A phenylalanine in a loop near the end of the target chain was the most distinctive residue of the site, since side chains from two helices of the starting binder converged on its ring. The target was the host attachment protein of a Gammaproteobacteria bacterium, and the design was a minibinder of 63 residues.

Target sequence: MDNKWVLVANASEAYLYETERLGKEMHLIKTFSHPESRAKGAELVSDRPGRTKADSGYGMATRGDPDEAKALEADRFARELADVLNKGRTNNAYRYLALAAAPHFQGLLKSHLNEHTLEKVTHIISKDFTTCDLRELPKRLKENAQEFALN

Starting binder: SPEEEGEKLMQELFELFRNAEDVAEFKAGADAIAEKFGTEDAYLYSRNFLRMFKIKMRKRAAQ

Co-folded model of the target and the binder:
Amino acid sequence: MDNKWVLVANASEAYLYETERLGKEMHLIKTFSHPESRAKGAELVSDRPGRTKADSGYGMATRGDPDEAKALEADRFARELADVLNKGRTNNAYRYLALAAAPHFQGLLKSHLNEHTLEKVTHIISKDFTTCDLRELPKRLKENAQEFALN
Amino acid sequence: SPEEEGEKLMQELFELFRNAEDVAEFKAGADAIAEKFGTEDAYLYSRNFLRMFKIKMRKRAAQ
């Protein structure tokens, strides 16, 4: 059985699908939500007066820094998603993997994937398709995929 | 825009990924691309692509 997992994600939500291959019918396996990425980002931008330079500091443990807090939440979500993909690989739940996310979150996600999981990535879509209509999604993913020839 | 710059960065790295002949060439090109863009994200993307390029070369050598 040559099943593929397709993860469609951004920093606050993600959808995991199973399919025979890109462009074919996809079946939703799991949904994920991390509203902390939106709430903290929106809250920091919309209602937080400019942070003082002293509060932001450039040290590693600056928890009051709005930009660091937003980045930490996005990284937490990327790690959660990567853990699912890594465990799925260990359990042989899929043979091939496609990743669809905007470039920044794509980078966070891949940084948490282990080598065995990375070896299964066949397609990269560098766009956020989380709001794409499911009827159109297979076609959109195939049209925007870059084939990642690891073999 | 940050989104457009990120897409351009990824496009350059992907072109390098397709065209580089060995790990040394890829690393040199990826370092140059990261320096050109100069952001933390550029270095993150370059390191991620280097990991994937090393996997590609390992698999090719095993064939």

That phenylalanine, target F148, met F14 and F17 from binder helix 1 and M52 from helix 3. Helix 3 also ran along the target from P103 and H104, past G107 and K110, to the acidic pair E115 and E119. All structures and binding effects described here were computed rather than measured. Each candidate was made from, and compared with, the best design so far, termed the incumbent.

## Candidate 1: F17Y+N48M

In the starting binder, F17 rested on target F148, while N48 hydrogen-bonded to the G107 backbone and touched K110. What F17Y+N48M did, in essence, was reduce predicted binding. No reliable pose emerged. Methionine lacks the amide that made the hydrogen bond, a plausible cost, although the added tyrosine hydroxyl may also have contributed.

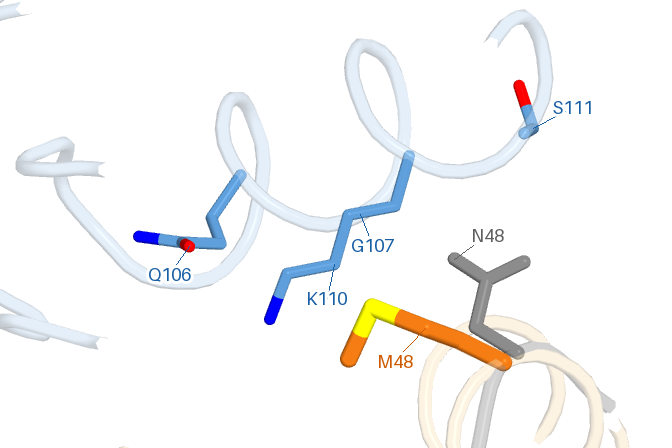
N48M beside target Q106, G107, K110 and S111, with the old side chain gray, the new one orange and target residues blue. Here and below, any dashes link polar atoms that lie close in one sampled model; the text counts only contacts that most of the models share.

## Candidate 2: N48D+M52L

This pair altered binder N48, the partner of target G107, and M52, which lay against target K110, L118, V121 and F148. The variant was predicted to leave the binder less able to bind. Its placement was uncertain. Aspartate cannot donate a hydrogen bond as asparagine does, and leucine is shorter than methionine and branched; either difference could have mattered.

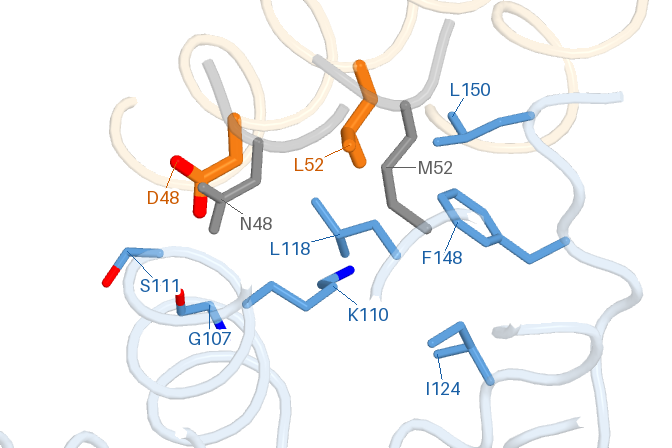
N48D+M52L among target G107, K110, L118 and F148.

## Candidate 3: M52W+R58Y

Aromatic rings replaced binder M52, in the hydrophobic patch around target F148, and R58, which formed salt bridges with target E115 and E119. Assessed against the target, the variant showed a loss in computed affinity. No dependable complex was obtained. Tryptophan may have crowded the patch, but its effect could not be separated from the removal of arginine's charge.

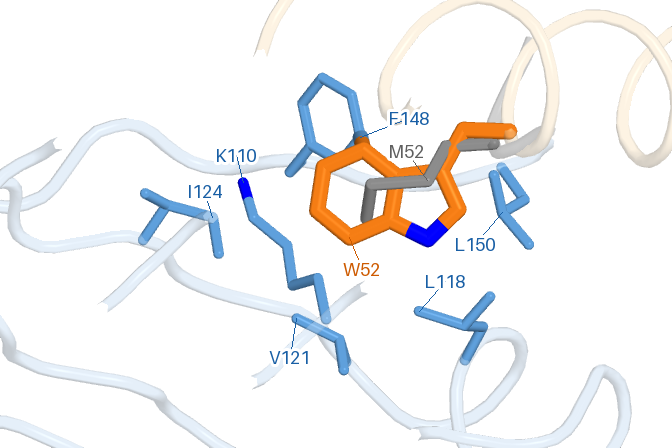
M52W near target L118, V121, I124 and F148.

## Candidate 4: G6I+R51W

The binder was altered at G6, which grazed target P103, and at R51, which hydrogen-bonded to the backbone of target K110 and L113. Its modelled grip was thereby loosened. The new contacts could not be established, although tryptophan seemed unlikely to reproduce both of arginine's bonds, and isoleucine added bulk where there had been no side chain.

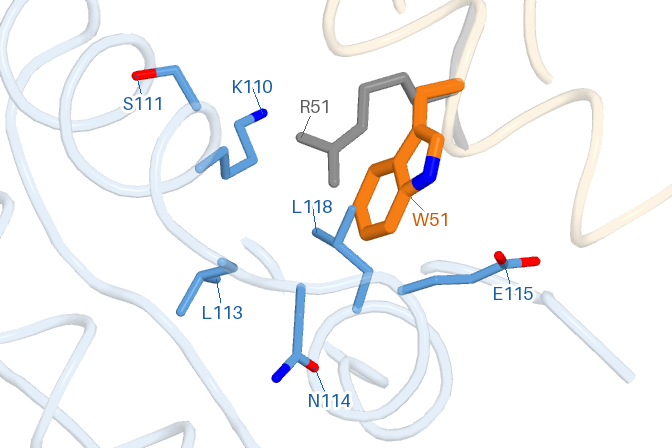
R51W laid onto the earlier design's pose, beside target K110, L113 and E115.

## Candidate 5: F17M+D41K

Binder F17 contacted target F148, and binder D41 hydrogen-bonded to target H104. For the F17M+D41K variant, predicted affinity declined. With no trustworthy pose, the cause remained open between the loss of an aromatic contact and the reversal of charge beside the histidine.

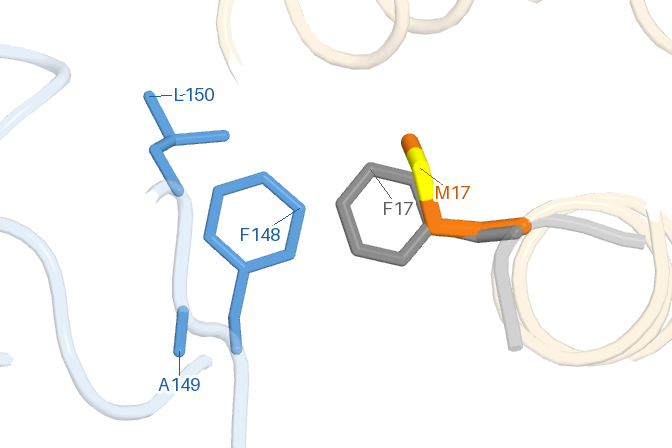
F17M next to target F148, A149 and L150.

## Candidate 6: R51L

Leucine replaced binder R51, the residue bonded to the target backbone at K110 and L113. The resulting complex was predicted to be looser than the incumbent's, and its geometry was unresolved. As a lone substitution, this implicated the arginine directly, probably because its guanidinium group can donate hydrogen bonds to backbone carbonyls and a hydrocarbon side chain cannot.

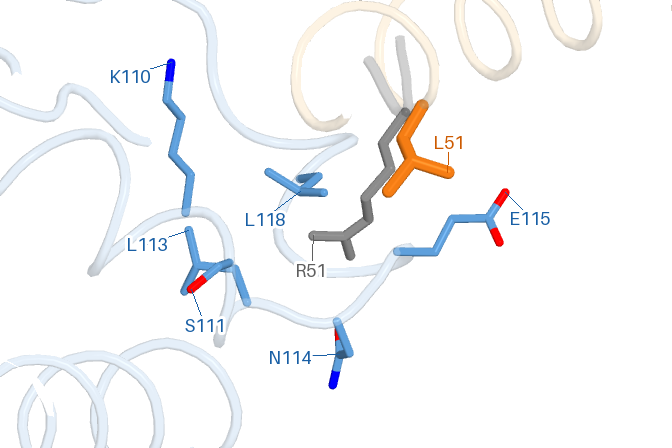
R51L facing target K110, L113, E115 and L118.

## Candidate 7: R18Q

Binder R18, on helix 1, made only glancing contact with target Q146. The effect of R18Q was to boost predicted binding, and this candidate became the incumbent. Q18 itself merely brushed target E147, but binder Q11 gained a hydrogen bond to Q146, while R58 lost its salt bridge to target E119. A shorter, neutral neighbour may have let helix 1 settle better against the loop, making the benefit indirect.

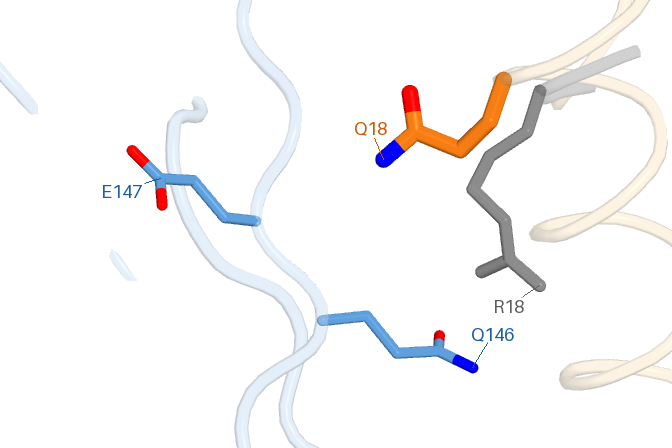
R18Q alongside target Q146 and E147.

## Candidate 8: R51I

In the incumbent, now carrying R18Q, R51 kept its bonds to the backbone of target K110 and L113 and also leaned on L118. R51I was expected to leave the binder far less able to bind. No convincing pose was found. Isoleucine offered a nonpolar surface for L118 but presumably nothing to replace the hydrogen bonds.

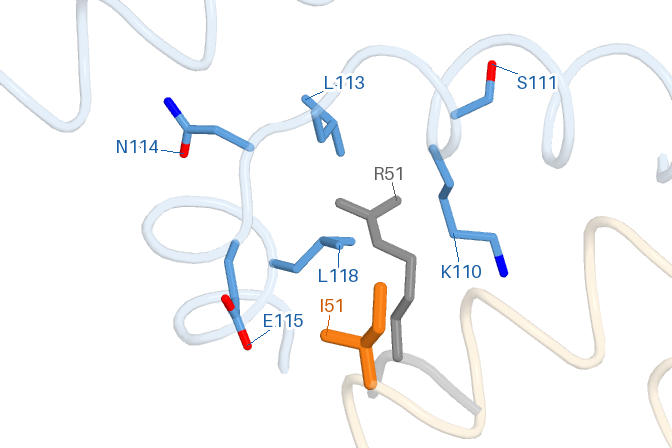
R51I near target K110, L113 and L118.

## Candidate 9: R51G

Glycine removed the binder's R51 side chain, and with it the reach to target K110, L113 and L118. Evaluated against the target, R51G gave a large loss in predicted affinity. The binder could not be placed with confidence. Because glycine adds no bulk, the result suggested that losses at this position reflected missing arginine contacts more than crowding.

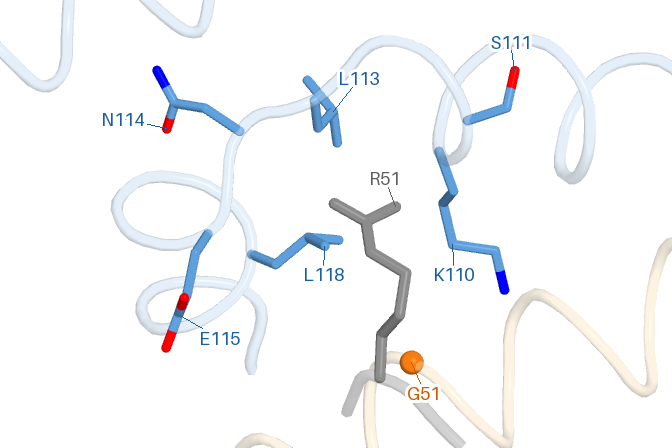
R51G opposite target K110, L113, E115 and L118.

## Candidate 10: N48D+R51H

The binder was changed at N48 and R51, which together bonded to the target backbone at G107, K110 and L113. Its computed grip was greatly loosened, and no clear binding mode remained. Histidine can donate a hydrogen bond but probably lacked arginine's reach; the accompanying aspartate prevented a separate verdict on it.

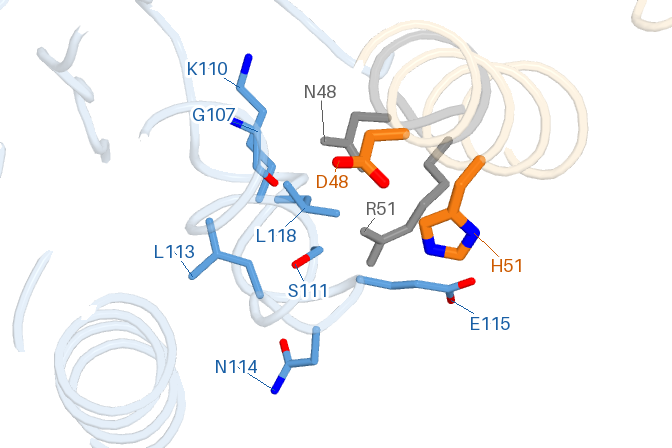
N48D+R51H with target G107, K110 and L113.

## Candidate 11: F17K

The incumbent's F17 lay against target F148 and L150. For the F17K variant, modelled affinity fell. The binder adopted a different pose, in which K17 contacted target E115. A charged side chain was probably a poor match for the hydrophobic loop residues that the ring had covered.

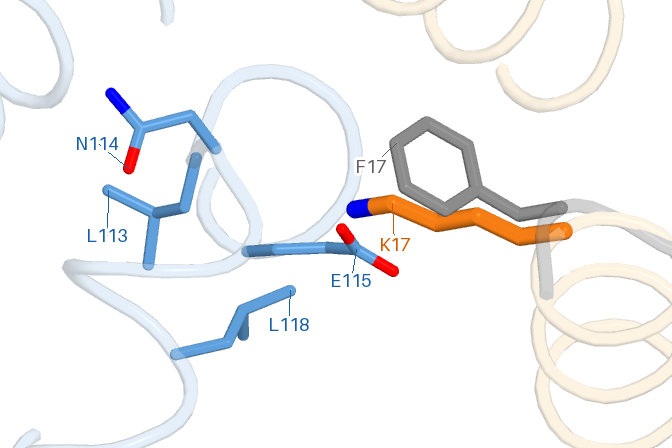
F17K, with the old binder laid onto the new pose, near target L113, N114, E115 and L118.

## Candidate 12: D41Q+L44H

Binder D41 hydrogen-bonded to target H104, and L44, one helical turn along, covered target G107. The complex bearing D41Q+L44H was predicted to be much looser than the incumbent's. No contacts could be assigned reliably. Removing the charge beside H104 and placing a polar ring over G107 may each have weakened this end of the interface.

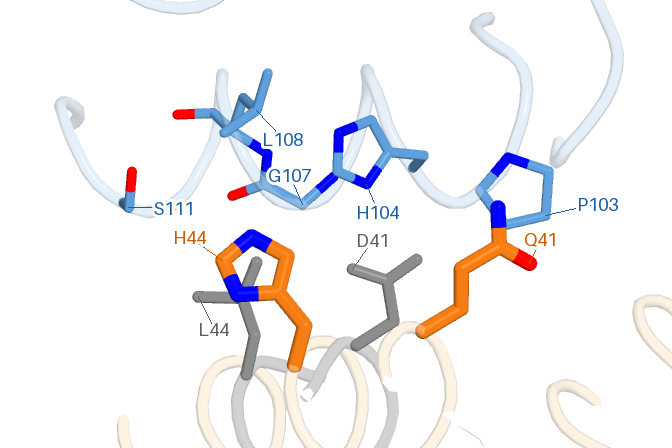
D41Q+L44H beside target H104, G107, L108 and S111.

## Candidate 13: I55V

Binder I55 touched target E115, L118 and E119. What I55V did was lower predicted binding. Valine, smaller by one carbon, retained only the contact with E119, which suggested that isoleucine's extra length was needed to reach across to L118 and E115.

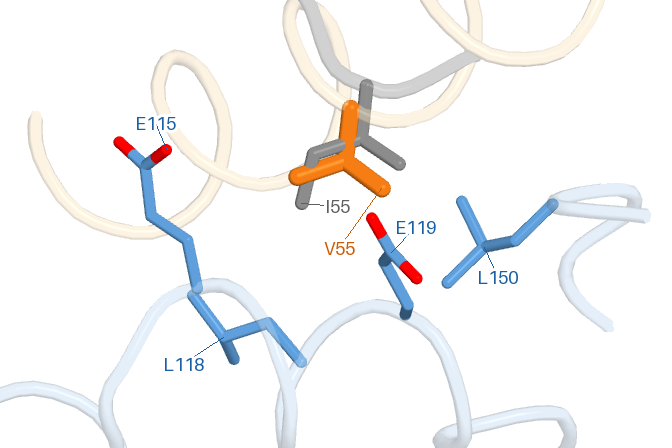
I55V among target E115, L118 and E119.

## Candidate 14: L44H

Histidine replaced binder L44 over target G107, this time with D41 intact. The variant was computed to be less able to bind the target. H44 nevertheless stayed against G107 and added hydrogen bonds to its backbone and to target S111, so the contacts did not explain the loss. The new bonds may not have repaid the cost of withdrawing a polar ring from water.

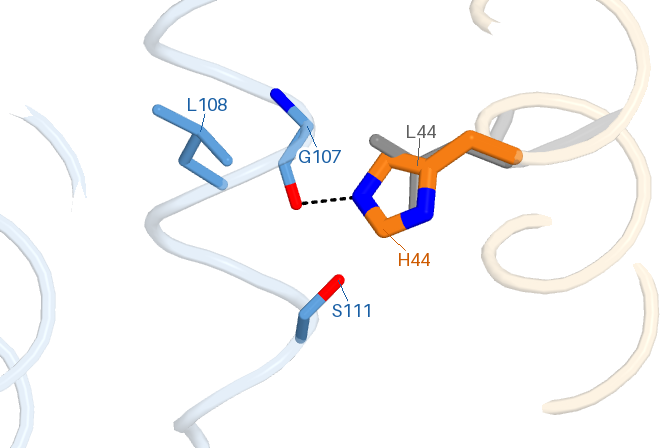
L44H over target G107, L108 and S111.

## Candidate 15: G6R

Binder G6 scarcely reached target P103. Variant G6R, judged against the target, showed a drop in predicted affinity. The arginine rested on P103, but binder M52 lost its contact with target V121. The added bulk may have shifted the binder enough to trade hydrophobic packing for a peripheral contact.

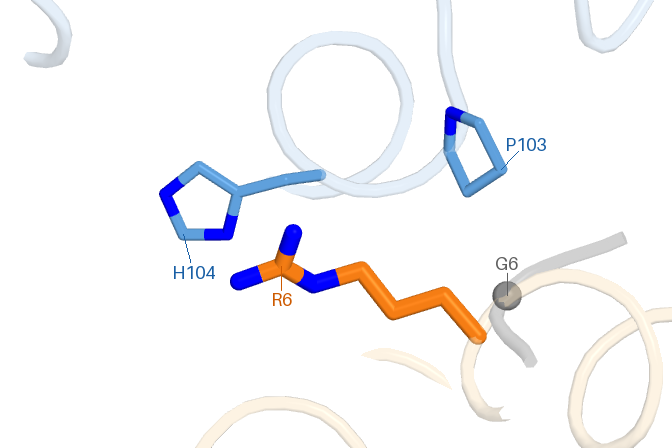
G6R next to target P103 and H104.

## Candidate 16: Y45N+R58I

The binder was altered at Y45, which covered target P103, H104 and G107 and bonded to the backbone of the first two, and at R58, by now only skimming target E115. Its predicted grip was thereby greatly tightened, and both substitutions joined R18Q in the incumbent.

N45 kept a hydrogen bond to the P103 backbone, whereas I58 made no persistent target contact. Elsewhere, binder M10 gained a contact with target S126, and binder L44 with target L108. The smaller residue at 45 may have allowed closer seating, but neither substitution was tested alone, so the gain belonged to the pair.

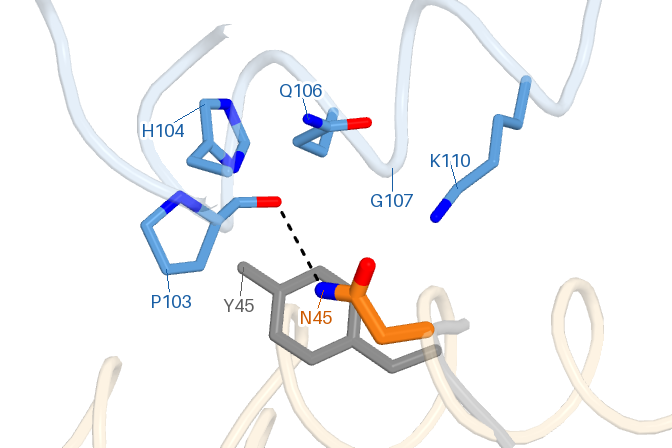
Y45N beside target P103, H104 and G107.

## Candidate 17: N48L

In the new incumbent, N48 still bonded to the backbone of target G107 and touched K110. For the N48L variant, computed affinity declined. Leucine contacted G107, K110 and S111 without the hydrogen bond, and binder L44 lost touch with target L108. Since the two side chains are similar in size, the amide appeared to be what mattered.

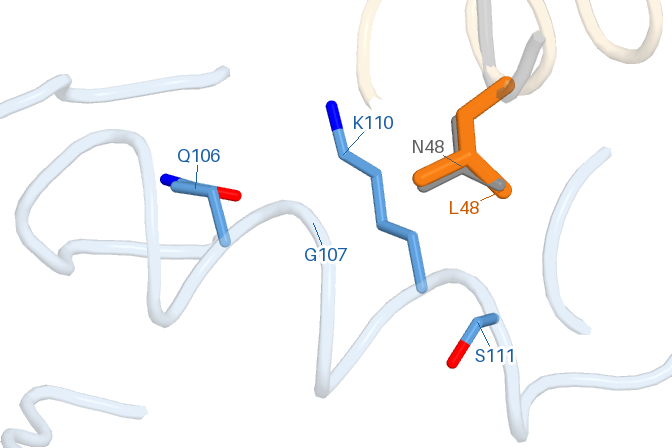
N48L against target G107, K110 and S111.

## Candidate 18: R51I+K59Y

Binder R51 now had a salt bridge to target E115 besides its backbone bonds and L118 contact, and binder K59 paired with target E119. The complex bearing R51I+K59Y was expected to be looser than the incumbent's. I51 hardly reached L118, and binder N48 lost its bond to G107, while Y59 hydrogen-bonded to E119 and touched target N151. The earlier single substitutions made arginine's removal a likely cause, although the contribution of K59Y remained unknown.

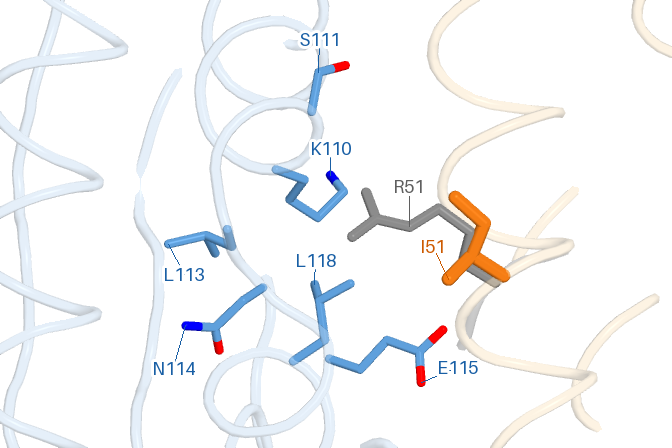
R51I beside target K110, L113, E115 and L118.

## Candidate 19: M52Y

The incumbent's M52 sat among target V121, I124 and F148. The effect of M52Y was to reduce predicted binding. Tyrosine kept V121 and F148, added L118 and L150, and bonded to the V121 backbone, but no longer touched I124. The contacts alone did not account for the decline; flexible methionine may simply have fitted the patch better than a rigid ring.

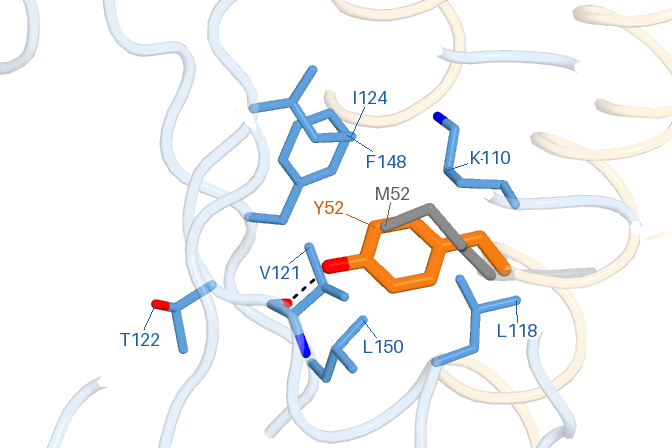
M52Y among target L118, V121, I124, F148 and L150.

## The final design and the target's preferences

The best design overall was candidate 16, which carried R18Q+Y45N+R58I and was predicted to bind far better than the starting binder.

Final binder: SPEEEGEKLMQELFELFQNAEDVAEFKAGADAIAEKFGTEDAYLNSRNFLRMFKIKMIKRAAQ

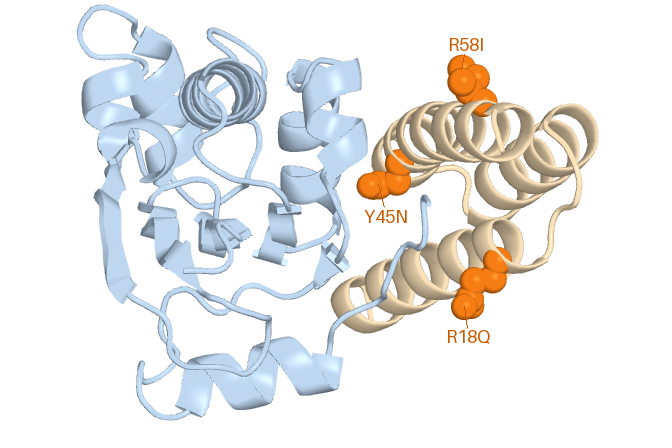
The whole final complex, with the target pale blue, the binder pale orange and the side chains that differ from the start as orange spheres.

The predictions favored a binder whose helix 3 offered hydrogen bonds to the target backbone. The clearest preference was for arginine at binder position 51, which engaged target K110 and L113 and paired with E115; every candidate lacking it lost ground. Asparagine was preferred at 48, opposite target G107. Asparagine at 45, bonded to target P103, was favored in combination with isoleucine at 58, and glutamine was preferred to arginine at the peripheral position 18.

Around these bonds, the predictions favored nonpolar binder side chains of particular shapes: phenylalanine at 17 against target F148 and L150, leucine at 44 over G107 and L108, methionine at 52 among V121, I124 and F148, and isoleucine at 55 against L118. Binder D41 and K59 supplied polar contacts to target H104 and E119, but were changed only in paired substitutions. Binder E7, M10, Q11, F14 and F49 also contacted the target in the final model and were never varied.

The changes to avoid, on these predictions, were removal of the hydrogen-bond donors at 48 and 51, a positive charge at 17, bulk at 6, a shorter side chain at 55, and polar rings at 44 or 52, even where those rings formed new hydrogen bonds.